Mutations in a nanobody designed against a bacterial PilZ domain-containing protein

The binder covered a surface formed mainly by β-strands of its target, a bacterial PilZ domain-containing protein. This surface combined aliphatic side chains and accessible backbone groups with acidic residues, one of them in a loop. The binder was a 124-residue nanobody (VHH). All structures and binding outcomes described here came from computational prediction, and none was measured.

Target sequence: MERKDKMQDVNSDNISIINKRKNPRVKTSNGVSYVCIDENGNEIEQGMGKTIDISLGGILLKTSVPIESKYILLATIDLKGNVIEIRGKVAYSRKIESGEFLNGIQFLETPERQVKIITEFIKVHRYRQ

Starting nanobody: QVQLQQSGGGLVQAGGSLRLSCAASGRTFRIAVAGWFRQAPGKEREFVGGINLFDGSTTYADSVRGRFTISRDDAKATVYLQMNSLKPEDTAVYYCATSESASYSSLRGSSSIWGQGTQVTVSS

The predicted pose of the binder on its target:
């Protein structure tokens, strides 16, 4: 399915649909490792997934199994090849037609350095799209 | 901590094929690259090839390019070395290694983690 967010310049009827997106999302397909986190901060399950899109506020992560934890720790690499960790809250997990799962993840407290890295990553991928 | 358990290997005739496995256990979440090395008797350990676990890209030493393929199974946290068209000079102990840095040179660094080694013997 193509991205649905093309409304802002489609026609004049869409002018009233304001661009309220605080954090624009860019399509990506990047490897992400994760570990599921319980409410006490214990690591319970690990896995790999691929991003579908990313913003400053979160990612949509595709996995082969559902993510059933409330919290998640994500790892990926920055543009220089360093591993970065991002803490998240799982907003939803939904099975799709392929049998895979789409997992909406909201970023939690992210160190300022990692926010800058994510911002730069989004800028680069935005110009590629 | 991460531990690597190797399996596969053995004796095979020249021209044959073999698949080596490197299964990671423990907190594998930060592993960025995995690689294969080999060491023949009396020789230095040499890099065979590697894989970046976040983007899936691979690299190979010239001596094995086109004959060896690295792949992975993320669900099993396992990396494979498929060796085809084997030659007697491929005879060696093969080692897998991992690093938390996306640089293949970091596999030789002090913080890399190594498997126990697997003997491969290719008879003529």
């Amino acid at each position: 399915m193509e991205r649905k967010d093309k409304m802002q310049d489609v026609n004049s009827d869409n002018i009233s649909i304001i661009n309220k997106r605080k954090n624009p999302r860019v399509k990506t397909s990047n490897g992400v490792s994760y570990v599921c986190i319980d409410e006490n901060g214990n690591e319970i399950e690990q896995g790999m997934g691929k991003t579908i899109d990313i913003s400053l506020g979160g990612i949509l992560l595709k996995t082969s199994v559902p993510i059933e934890s409330k919290y998640i720790l994500l790892a990926t690499i920055d543009l220089k090849g360093n591993v970065i960790e991002i803490r998240g809250k799982v907003a939803y997990s939904r099975k799709i037609e392929s049998g895979e799962f789409l997992n909406g993840i909201q970023f939690l407290e992210t160190p300022e350095r990692q926010v800058k890295i994510i911002t730069e990553f989004i800028k680069v991928h935005r110009y590629r799209q | 901590q991460v531990q690597l358990q190797q399996s596969g290997g053995g004796l095979v005739q020249a021209g044959g094929s073999l698949r080596l496995s490197c299964a990671a256990s423990g907190r594998t979440f930060r592993i960025a690259v995995a690689g294969w090395f080999r060491q023949a008797p009396g020789k230095e350990r040499e890099f065979v090839g590697g894989i970046n676990l976040f983007d899936g890209s691979t690299t190979y030493a010239d001596s094995v390019r086109g004959r060896f393929t690295i792949s992975r199974d993320d669900a099993k946290a396992t990396v494979y070395l498929q060796m085809n068209s084997l030659k007697p000079e491929d005879t060696a102990v093969y080692y897998c290694a991992t690093s938390e840095s996306a640089s293949y040179s970091s596999l030789r660094g002090s913080s890399s983690i190594w498997g126990q080694g697997t003997q491969v013997t290719v008879s003529s």

Residues were numbered sequentially along each chain, without an antibody numbering scheme. In the starting complex, binder G26 and T28 of CDR1 hydrogen-bonded through their backbones to target Q46, while binder F29 lay against the strands, flanked by the salt-bridging R27 and R30. Binder F54 in CDR2 and A102 in CDR3 paired with the target backbone at G31 and G81, respectively, and framework residue D74 rested against target M48. Each mutant was compared with the reference, meaning the best design up to that point.

1. R27->H in CDR1 ranked worse than the starting design and was not kept. The arginine had formed a salt bridge with target loop residue E43, whereas the mutant could not be placed reliably on the target. Histidine is shorter and mostly neutral, so it was probably a poor partner for that carboxylate.

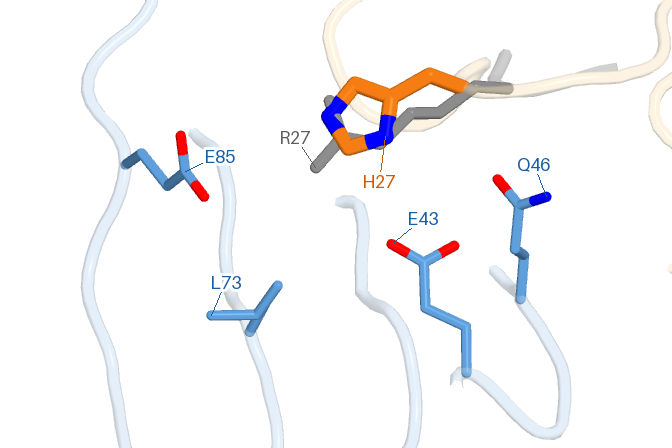
R27->H near target E43, Q46, L73 and E85, with the old side chain in gray, the new one in orange and target residues in blue. Dashes in these pictures mark polar contacts in a single prediction; only those that persist from model to model count as bonds in the text.

2. V33->I in CDR1 increased predicted affinity, and this mutant became the reference. Neither residue made a persistent contact with the target, so the contacts did not explain the gain. The extra methyl group may have improved packing within the nanobody.

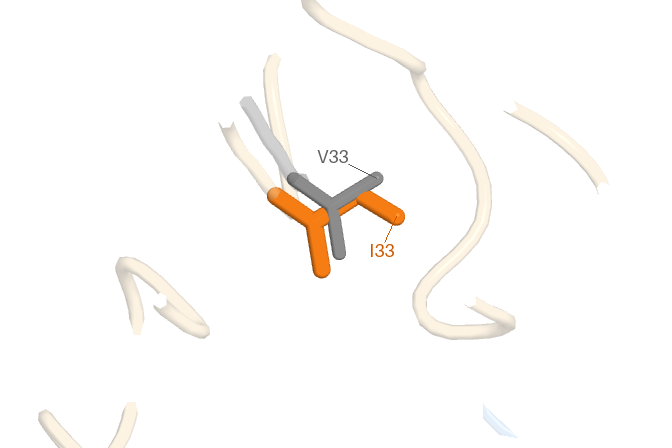
V33->I, with no target residue close enough to be drawn.

3. With F29->R in CDR1, computed binding went down sharply, and the reference stood. The phenylalanine had nestled among target S33, Y34, V35, L73, A75 and E85, its backbone hydrogen-bonded to S33. The mutant had no well-defined binding mode, suggesting that a flexible, charged side chain could not replace the ring in this largely nonpolar site.

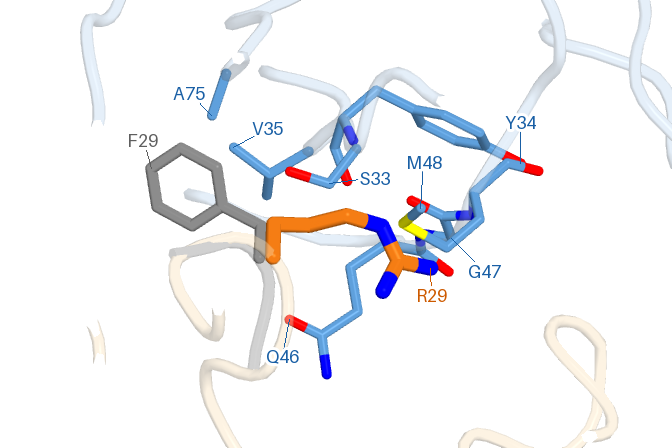
F29->R laid onto the earlier design's pose, near target S33, Y34, V35 and A75.

4. S103->D in CDR3 ranked better and was carried forward with V33->I. Neither serine nor aspartate touched the target consistently. An effect on loop conformation or overall charge was possible, but the contacts offered no explanation.

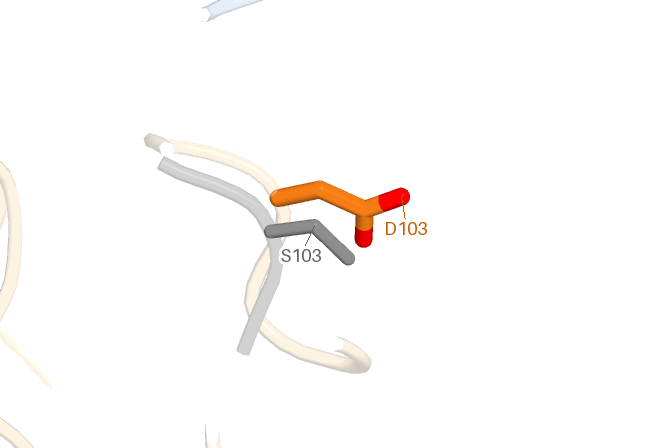
S103->D, with no target residue within drawing range.

5. F29->T caused a large decrease in predicted affinity and was discarded. In the reference, the ring lay against target S33 to V35, L73 to A75 and E85; with threonine, the arrangement of the complex became uncertain. The small, branched side chain probably could not span both stretches of strand.

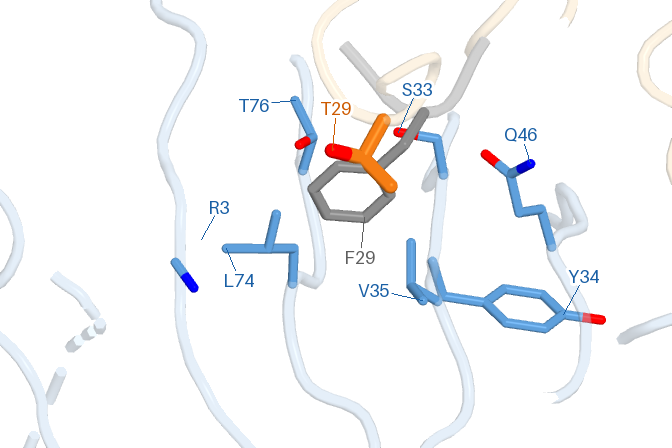
F29->T, with target residues including S33, Y34, V35 and L74.

6. The CDR2 mutant F54->Y ranked far worse, leaving the reference unchanged. Binder F54 had contacted target G31, V32, A75, T76 and I77, but no dependable placement emerged for the mutant. Tyrosine adds only a hydroxyl, which suggested that this mostly hydrophobic site lacked either the room or a suitable partner for it.

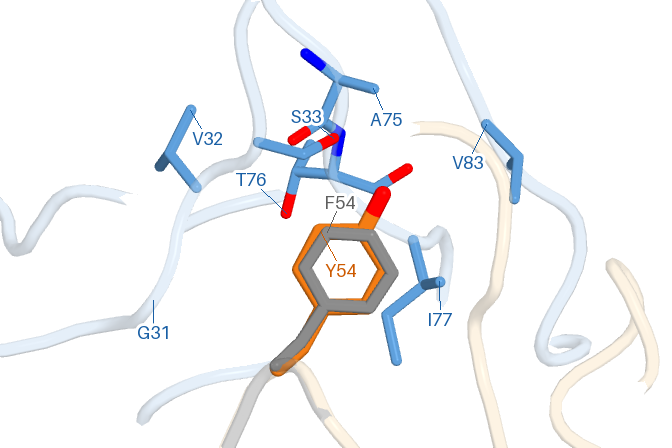
F54->Y laid onto the earlier design's pose, near target G31, V32, A75, T76 and I77.

7. After F29->G, computed binding fell steeply, and the mutation was dropped. The packing around target V35 and L73 gave way to a poorly determined complex. Glycine could in principle still form the backbone hydrogen bond to target S33, so the likely cause was loss of the ring, perhaps compounded by a more flexible CDR1.

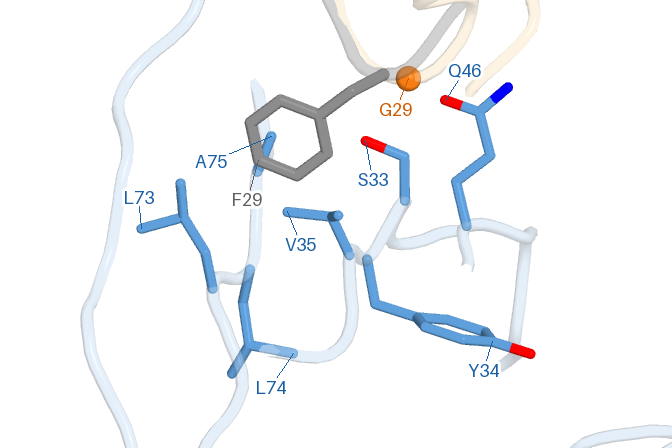
F29->G superimposed on the earlier design's pose, near target S33, V35, L73 and A75.

8. R27->K decreased predicted affinity greatly and was not retained. Although still positive, lysine lost the salt bridge and packing with target E43 and only grazed target Q46. Charge alone thus seemed insufficient, and the longer reach and planar guanidinium group of arginine probably mattered.

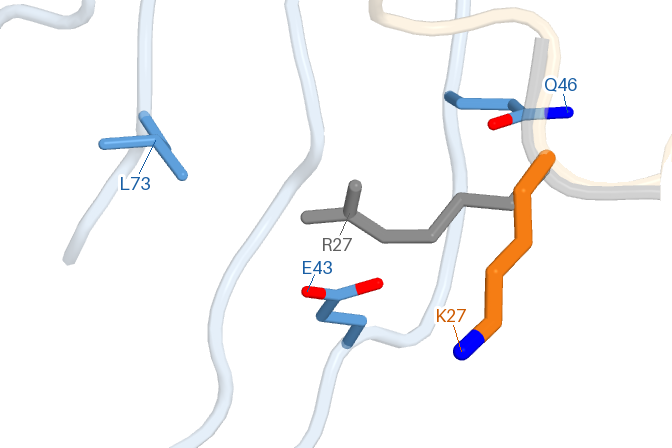
R27->K, with target E43, Q46 and L73.

9. Computed binding went up with S99->A in CDR3, which joined V33->I and S103->D in the reference. The position had no stable target contact before or after. Any benefit was presumably indirect, for example through the way the base of CDR3 packed.

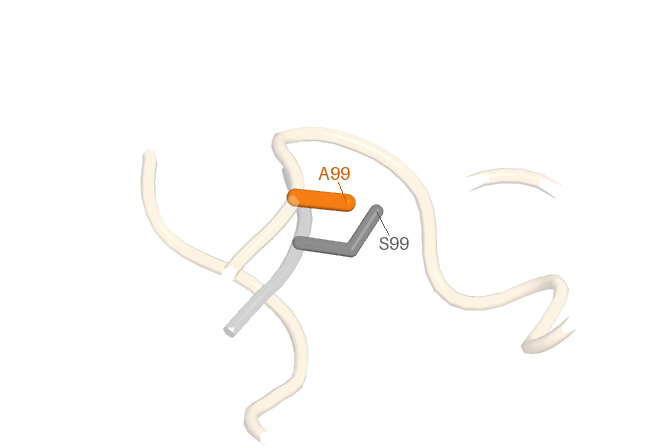
S99->A, with no target residue near enough to show.

10. F29->D ranked far worse and was set aside. The reference ring had been cradled by target residues including Y34, V35, L73 and A75, whereas the mutant could not be positioned with confidence. Like the other replacements here, aspartate removed the aromatic surface, and it would also have brought a negative charge near target E85.

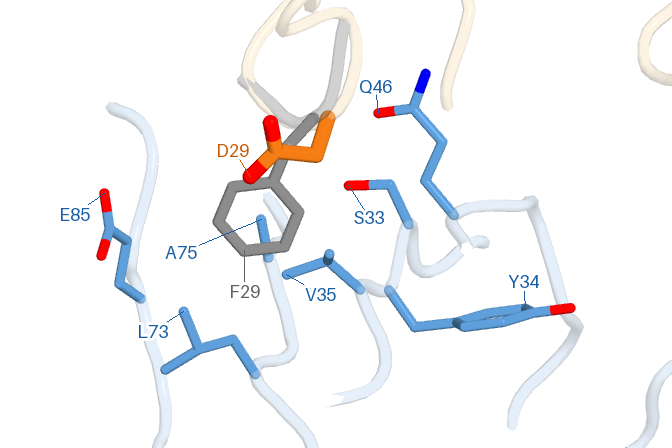
F29->D laid onto the earlier design's pose, near target S33, V35, L73 and E85.

11. R30->N in CDR1 sent computed binding far down, so arginine stayed. It had lain against target V83 and E85 and formed a salt bridge with the latter. Asparagine made only a hydrogen bond to E85, which apparently could not compensate for the lost charge pairing and packing.

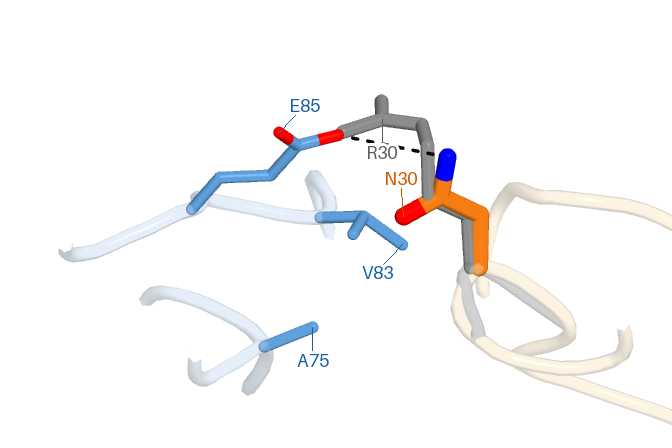
R30->N, with target A75, V83 and E85.

12. Predicted affinity decreased with L53->M in CDR2, and the reference was kept. Both side chains only brushed target M48, but binder D74 lost its packing against that residue in the mutant. The more flexible methionine may have shifted this part of the interface.

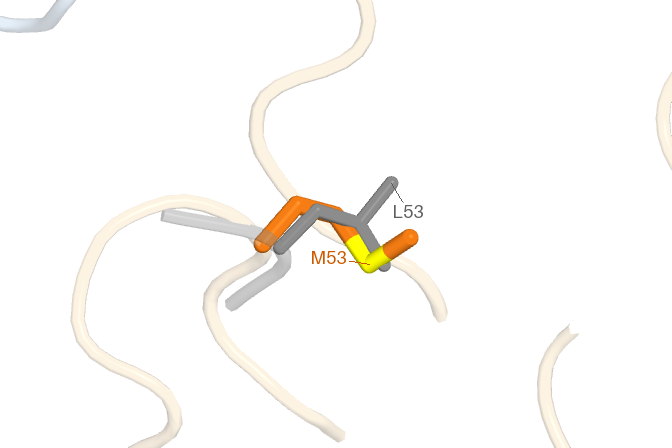
L53->M, with no target residue close enough to be drawn.

13. F54->I ranked far below the reference and was discarded. The backbone hydrogen bond to target G31 survived, but isoleucine packed only against G31, giving up target V32, A75, T76 and I77. Binder D55 also lost its packing against target R128. Hydrophobicity without the length and flat shape of the ring appeared inadequate.

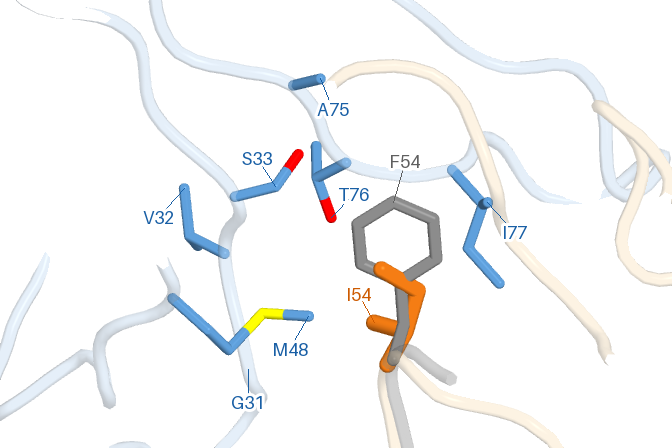
F54->I, with target residues including G31, V32, A75, T76 and I77.

14. With F54->Q, predicted affinity decreased sharply, and phenylalanine was retained. Glutamine preserved the backbone bond to target G31 and the contact with I77, and added hydrogen bonds to target T76 and the backbone of A75. These polar interactions seemingly did not repay the loss of aromatic packing against target V32, A75 and T76.

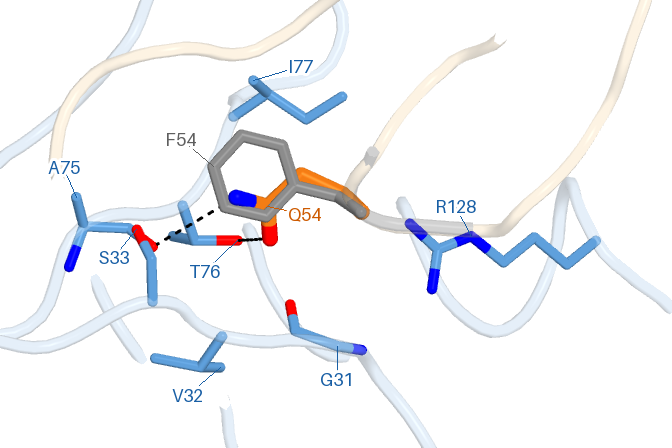
F54->Q, with target residues including G31, A75, T76 and I77.

15. R27->P lowered computed binding by a wide margin and was rejected. The salt bridge to target E43 disappeared, and proline made no lasting target contact. As with histidine and lysine, loss of the guanidinium group was the likely cause, although proline may also have distorted CDR1.

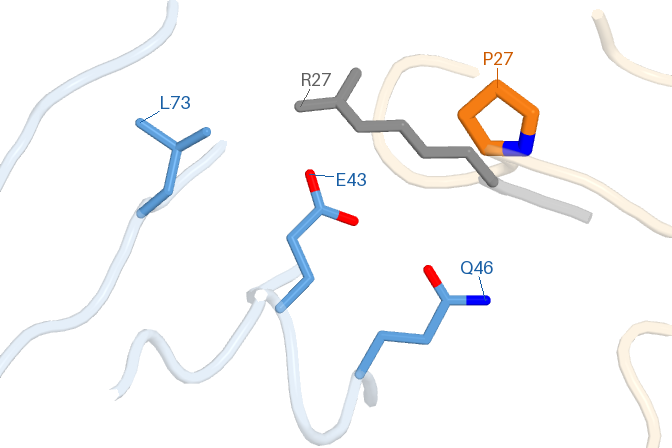
R27->P, with target E43, Q46 and L73.

16. D55->M in CDR2 increased predicted affinity and was added to the reference. Aspartate had packed against target R128 and formed a salt bridge with it. Methionine instead reached target I77 and the helical residues V124, Y127 and R128, with a backbone hydrogen bond to R128, while binder F54 gained contact with target M48. The broader nonpolar contact, bridging strand and helix, probably outweighed the lost ion pair.

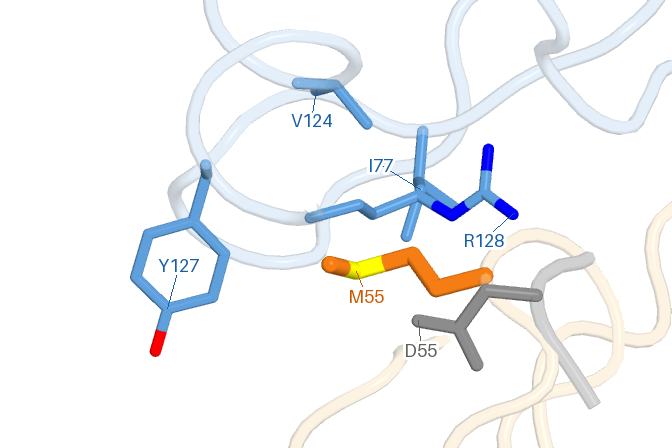
D55->M, with target I77, V124, Y127 and R128.

17. The CDR3 mutant E100->R ranked far worse and was not adopted. Both residues made only marginal contact with target V83, but the interface changed elsewhere. Binder R72 came close to the like-charged target K50, binder F54 lost contact with target S33, and binder M55 lost contact with target Y127. The charge reversal may therefore have altered how the whole nanobody sat.

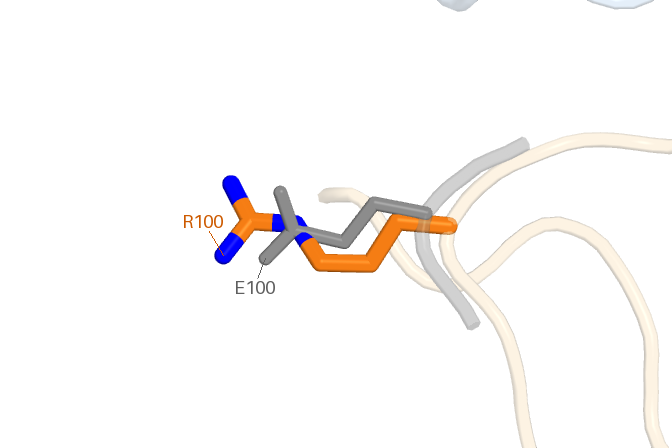
E100->R, with no target residue within drawing range.

The best design overall carried V33->I, D55->M, S99->A and S103->D. It ranked far better than the starting nanobody, and its interface was predicted with confidence.

Final nanobody: QVQLQQSGGGLVQAGGSLRLSCAASGRTFRIAIAGWFRQAPGKEREFVGGINLFMGSTTYADSVRGRFTISRDDAKATVYLQMNSLKPEDTAVYYCATAESADYSSLRGSSSIWGQGTQVTVSS

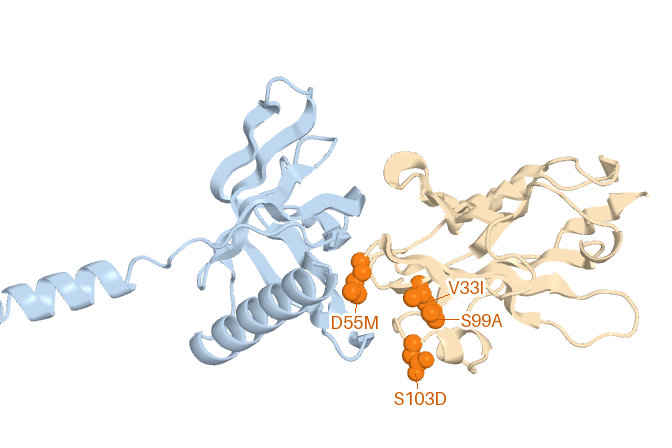
The whole final complex, with the target in pale blue, the binder in pale orange and the side chains that differ from the start as orange spheres.

Taken together, the predictions favored two phenylalanines seated on the target's strands: binder F29 between target S33 to V35 and L73 to A75, and binder F54 against target V32, A75, T76 and I77. They also favored arginines at binder positions 27 and 30, paired with target E43 and E85, respectively. At position 55, methionine reaching the target helix was preferred to a salt-bridging aspartate. Hydrogen bonds from the binder backbone to target G31, S33, Q46 and G81 accompanied these side-chain contacts. Binder I33, A99 and D103 were favored without steady contact, so positions outside the interface were also worth varying.

The changes to avoid, according to the predictions, were small or charged residues at binder position 29, polar or aliphatic replacements at 54, loss of either CDR1 arginine, arginine at 100 and, less severely, methionine at 53. Even the conservative R27->K and F54->Y greatly decreased predicted affinity, suggesting that this surface called for a particular side-chain shape as well as suitable charge or hydrophobicity.